Antibody Fv Variants Modelled Against an ArsR/SmtB Family Regulator

The target is a metalloregulator of the ArsR/SmtB family of transcription factors from Agrobacterium vitis, and the binder is an antibody Fv. All structures and binding outcomes described here are computational predictions, not measurements.

Target sequence: MLMGLSDTAVSSVVFTFDCEVAARLIATIAHPARLEVMRLVVLREWDVGSLAARVNLSQSALSQHLKKLRDAGLVTTRREAQSILYFCQSSEIRRLLASVEEALAPE

Starting Fv: VH: QVQLQQSGAELMKPGASVKISCKSTGYSITEKAIEWIKQRPGHGLEWIGEINPKKGTTNYNEKFKGKATFTADTSSNTAYMQLSSLTFEDSAVYYCARPPDDENVNELAYWGQGTSVTVSS VL: DIVMTQSPSSLSASLGGRVTITCKASQDIYFDLGWYQHRPGKGPRLLIHYTDKLQPGIPSRFSGGGSGRDYSFNISNLEPEDIATYYCLQVGSALTFGGGTKLEIK

The site spans a helical face, from Q59 to D71, and neighboring strands and loops bearing T76, T77, R78, R79, E80, I84 and Y86. Initially, VL lies along the helix, while VH reaches the strands, where VH E35 and VH E50 form salt bridges with R79. Numbering is sequential along each chain. Binder residues are marked VH or VL, and unmarked residues belong to the target.

1. The first mutant combines VH K55->E/N104->P/N106->Q with VL L95->I. Originally, VH K55 pairs with E80, VH N104 makes a backbone hydrogen bond to R70, VH N106 hydrogen-bonds to T77 and R79, and VL L95 grazes R79. The mutant ranks far worse than the starting design and yields no reliable pose. Placing an acid beside E80 and stiffening CDR-H3 with proline are both plausible, though unseparated, causes.

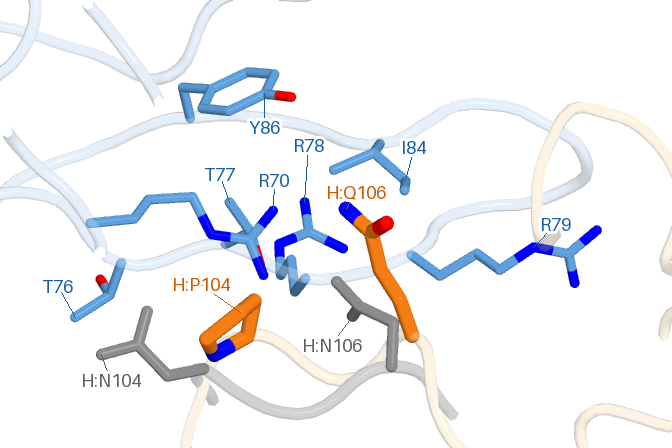
VH N106->Q/N104->P overlaid on the earlier pose near R70, T76, T77 and R79, with old side chains gray, new ones orange and target residues blue. In every panel, a dashed line is a polar contact in that particular model; the text follows the consensus of the predictions, so the two can differ.

2. VH N104->D is paired with VL K53->E. The asparagine touches R70 and T76, and the lysine forms a salt bridge with D71. The calculation strongly disfavors the pair, and the binding mode is uncertain. Charge reversal opposite D71 probably turns attraction into repulsion, so the result says little about the aspartate alone.

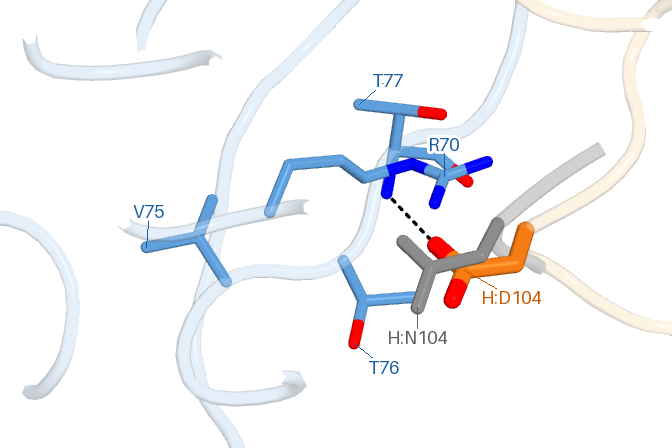
VH N104->D beside R70, V75, T76 and T77.

3. VH N106->I accompanies VL I29->P/G92->N/A94->P. VH N106 bonds to T77 and R79, VL I29 has no lasting contact, and the other two only skim the region from R79 to I84. This mutant comes out ahead in the prediction and becomes the best design so far. VH I106 packs against R78 and I84, VL D28 gains a hydrogen bond to S60, and VL S93 meets Q82, although several contacts lapse, including the bridge from VH E50 to R79. Nonpolar packing may suit the strands, and the prolines may steady their loops, but the four changes share the credit.

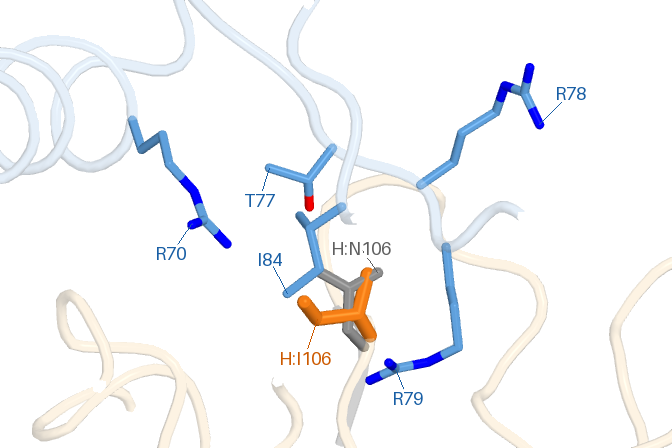
VH N106->I among T77, R78, R79 and I84.

4. VL D28->K/F31->Q/D32->E/K53->N alters four contacting residues. VL D28 bonds to S60, VL F31 rests on S63, Q64 and K67, VL D32 pairs with R70, and VL K53 pairs with D71. The mutant underperforms badly in silico, with no dependable pose. Losing an aromatic surface and a salt bridge together may leave too little hold on the helix.

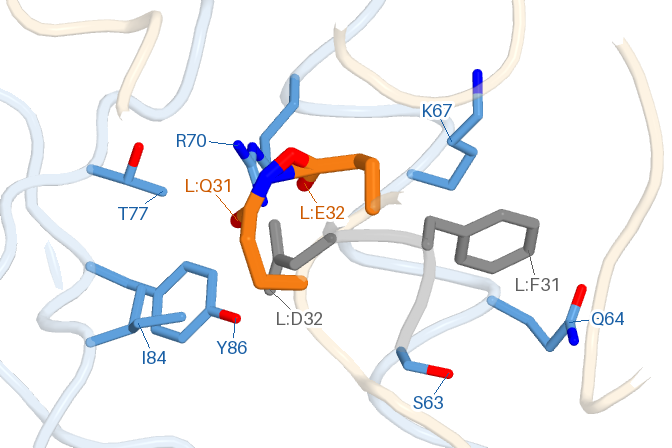
VL F31->Q/D32->E overlaid on the earlier pose near S63, Q64, K67 and R70.

5. VH N104->T and VL L95->V replace a residue lying against T76 and another at the fringe of R79. Modest as they look, the changes are expected to hurt severely, and the Fv cannot be placed with confidence. Both introduce branching next to the backbone, which might distort the loops, but the contacts offer no clear explanation.

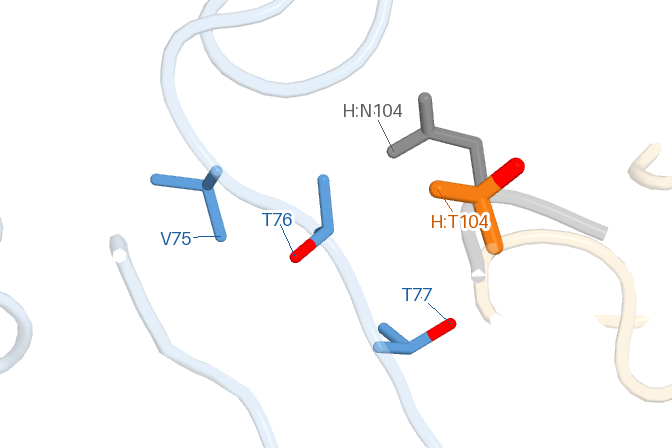
VH N104->T next to V75, T76 and T77.

6. In VL D32->F/V91->I, the outgoing aspartate bridges to R70 and touches I84, while the valine bonds to R79 through the backbone. The mutant ranks better and is carried forward. VL F32 packs against T77, I84 and Y86, and VL I91 keeps the backbone bond. The VH E50 bridge to R79 and the VH N104 bond to R70 also return. Covering this largely nonpolar patch probably repays the lost salt bridge, although the isoleucine may contribute.

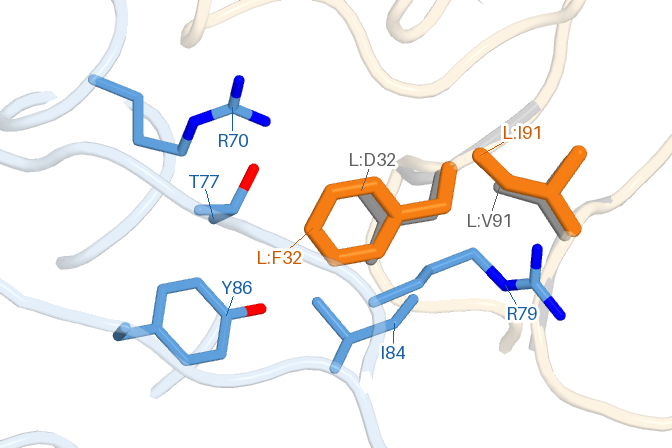
VL D32->F/V91->I with R70, T77, R79, I84 and Y86.

7. VH N59->Y/E103->N changes two peripheral residues, the first just reaching A81 and Q82, the second T76 and T77. The ranking is essentially unchanged, and neither change is retained. VH Y59 now packs on A81 and Q82, and VH N103 remains marginal, but R79 loses its contacts with VH E35 and VH I106. The gains and losses may simply cancel.

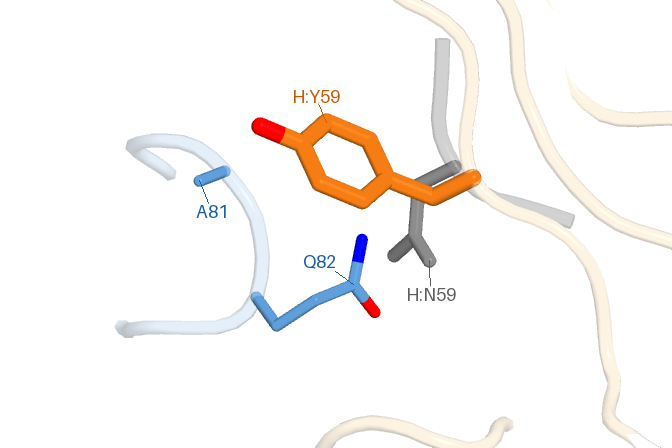
VH N59->Y facing A81 and Q82.

8. VH K55->N/E103->L replaces the lysine that pairs with E80 near R78, along with the glutamate that brushes T76 and T77. The mutant falls far behind in the prediction and has no trustworthy pose. Since VH position 103 tolerates asparagine in mutant 7, the lost E80 bridge is the likelier cause, though leucine could bring its own penalty.

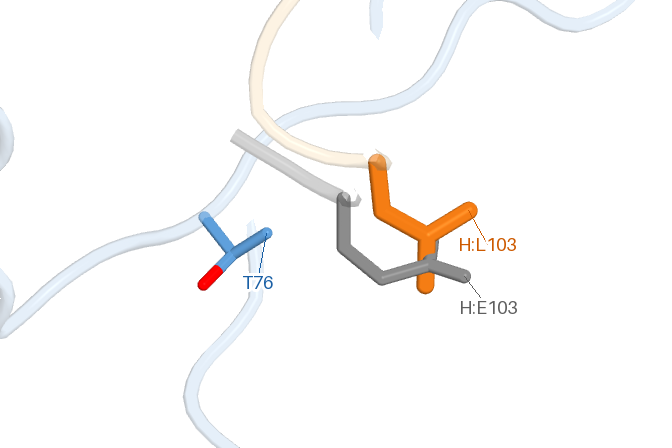
VH E103->L near T76.

9. VL Y30->D/F31->L exchanges two aromatic residues on the helix. The tyrosine covers V48, Q59, S60 and S63 and hydrogen-bonds to Q59, while the phenylalanine covers S63, Q64 and K67. The result ranks worse than the best design so far. VL D30 finds hydrogen bonds to S63 and Y86 but leaves Q59 and S60, VL L31 no longer reaches Q64, and VH I106 loses its packing on R78 and R79. New polar bonds apparently do not compensate for the broad rings.

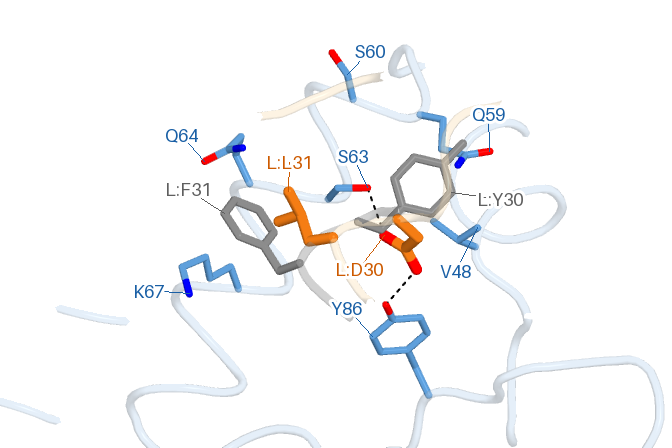
VL Y30->D/F31->L along Q59, S60, S63, Q64 and K67, with V48 and Y86 nearby.

10. VL F32->Y/Y50->T alters the ring on T77, I84 and Y86 and the ring on K67 and R70. The pair is heavily disfavored by the calculation, and no convincing pose emerges. The added hydroxyl may fit poorly on the strand patch, or threonine may be too short to cover the two basic side chains.

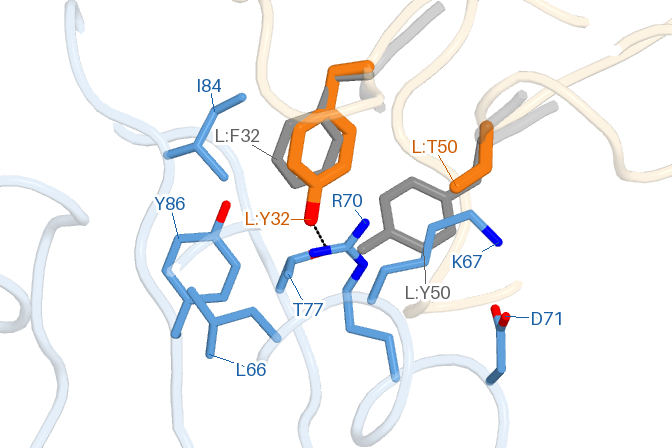
VL F32->Y/Y50->T around K67, R70, T77, I84 and Y86.

11. VH E103->Y is combined with VL Y30->Q. The glutamate has only glancing contacts, whereas the tyrosine spans V48, Q59, S60 and S63. This mutant underperforms in silico. VH Y103 gains packing on R78 and F87, and VL Q30 preserves the hydrogen bond to Q59 but packs only on V48 and S63. Together with mutant 9, this suggests that the ring's surface matters beyond its hydrogen bond.

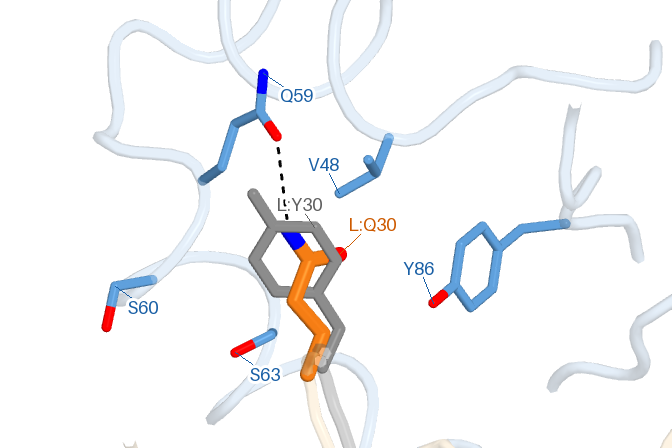
VL Y30->Q among V48, Q59, S60 and S63.

12. The next mutant carries VH N104->L and VL D28->H. At this stage the asparagine hydrogen-bonds to T76 and, by a backbone bond, to R70, and the aspartate bonds to S60. The combination ranks far worse. VH L104 keeps the R70 bond but merely packs on T76, VL H28 rests on S60 and bonds to S63, and VH I106 shifts from R78 to T77. Leucine may be ill suited to these polar surroundings, but such small shifts do not account for so large a drop.

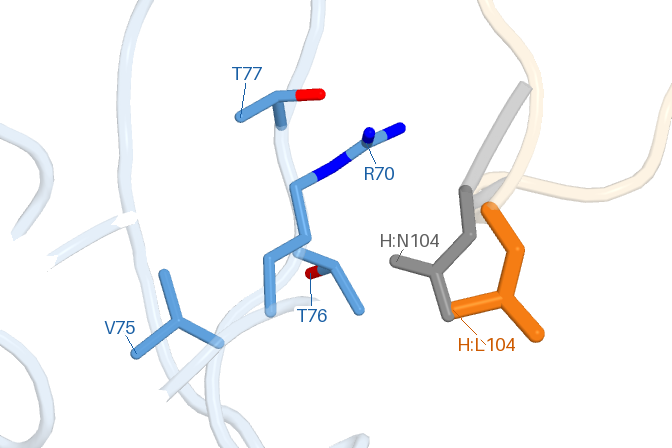
VH N104->L beside R70, V75, T76 and T77.

13. VH P99->E/N104->D puts two acids into CDR-H3, replacing a proline with no stable target contact and the asparagine bonded to R70 and T76. The calculation favors this mutant, which becomes the best design so far. VH D104 keeps the backbone bond to R70 and adds a salt bridge to it. VH E99 only just reaches R79, and VL I91 loses its bond there. The aspartate plausibly supplies the countercharge that R70 lost with VL D32, though its effect is not isolated. Its poor showing in mutant 2 may reflect VL K53->E or the different background.

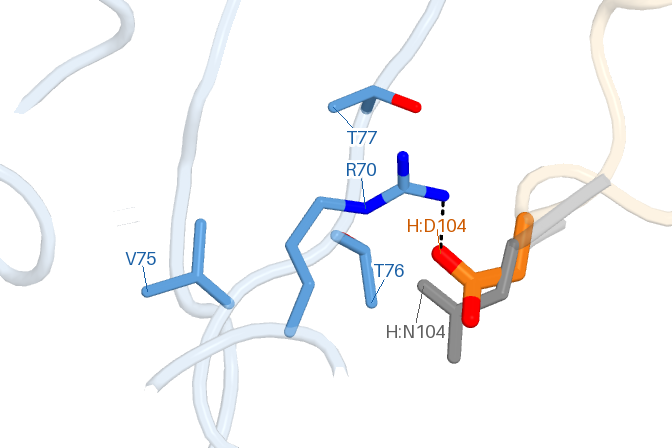
VH N104->D with R70, V75, T76 and T77.

14. VH E103->K joins VL Y50->N/D52->S/K53->E. VH E103 is peripheral, VL Y50 packs on K67 and R70, and VL D52 and VL K53 form salt bridges with K67 and D71, respectively. The mutant comes out far behind in the prediction. VH K103 stays marginal and VL N50 hydrogen-bonds to R70, but both CDR-L2 bridges vanish, leaving VL E53 near the like-charged D71. Broken charge complementarity is the probable cause, consistent with mutant 2.

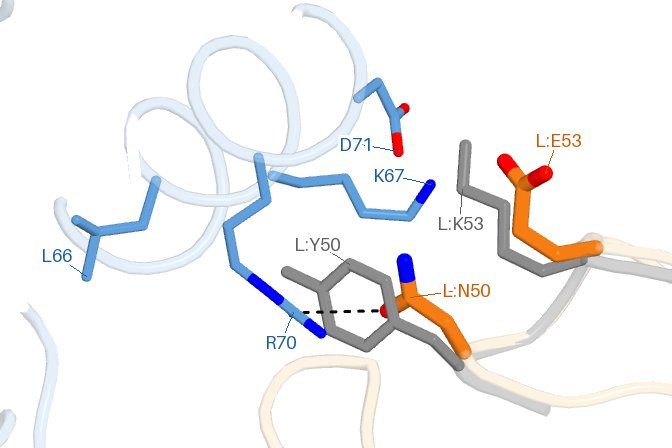
VL Y50->N/K53->E opposite K67, R70 and D71.

15. VL Y50->I/N92->S replaces the tyrosine on K67 and R70 and an asparagine that grazes I84. These changes are expected to hurt greatly. VL I50 scarcely reaches R70, VL S92 only brushes Q82, and VH N59 loses its packing on Q82. Taken with mutants 10 and 14, this suggests that a smaller side chain cannot replace an aromatic face against lysine and arginine.

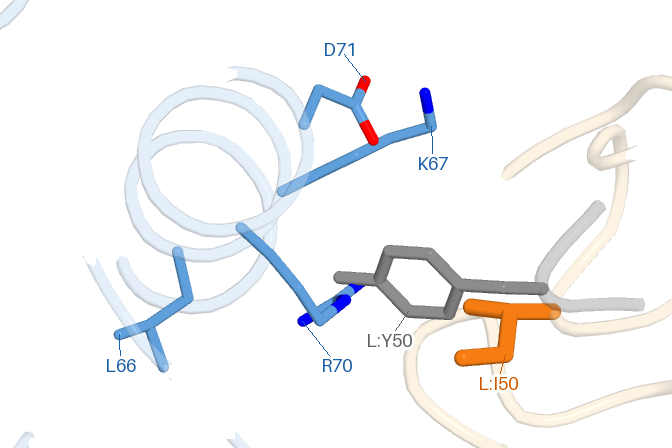
VL Y50->I near L66, K67, R70 and D71.

The best design overall is mutant 13, which ranks far better than the start and has a confidently predicted interface. It carries VH P99->E/N104->D/N106->I and VL I29->P/D32->F/V91->I/G92->N/A94->P.

Final Fv: VH: QVQLQQSGAELMKPGASVKISCKSTGYSITEKAIEWIKQRPGHGLEWIGEINPKKGTTNYNEKFKGKATFTADTSSNTAYMQLSSLTFEDSAVYYCAREPDDEDVIELAYWGQGTSVTVSS VL: DIVMTQSPSSLSASLGGRVTITCKASQDPYFFLGWYQHRPGKGPRLLIHYTDKLQPGIPSRFSGGGSGRDYSFNISNLEPEDIATYYCLQINSPLTFGGGTKLEIK

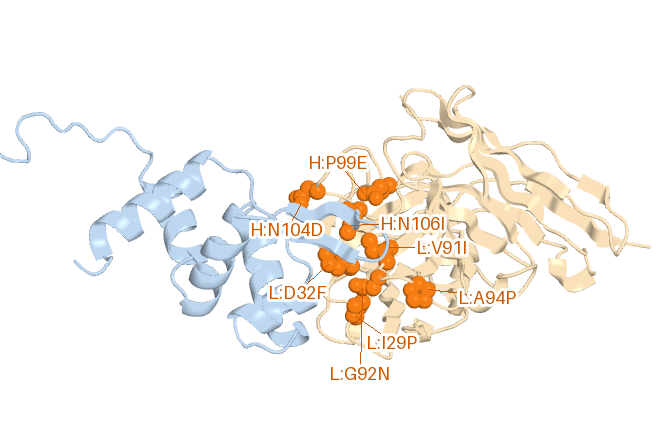
The final complex, with the target pale blue, the binder pale orange and side chains that differ from the start as orange spheres.

For this target, the predictions favor aromatic cover of the helix, with tyrosine at VL 30 over Q59 to S63, phenylalanine at VL 31 over S63 to K67, and tyrosine at VL 50 against K67 and R70. On the strands they favor nonpolar side chains, with VL F32 on T77, I84 and Y86, and VH I106 on T77 to R79 and I84. The preferred design also matches charges: VH E35 and VH E50 meet R79, VH D104 meets R70, VL D52 meets K67, VH K55 meets E80, and VL K53 meets D71.

Because every mutant combines changes, the cautions are inferences. The calculations argue against removing or reversing the lysines that face D71 and E80, trading the helix-facing rings for smaller residues, and placing proline, threonine or leucine at VH 104. Extra packing at the periphery, from VH 59 or VH 103, brings no predicted gain in the combinations tried.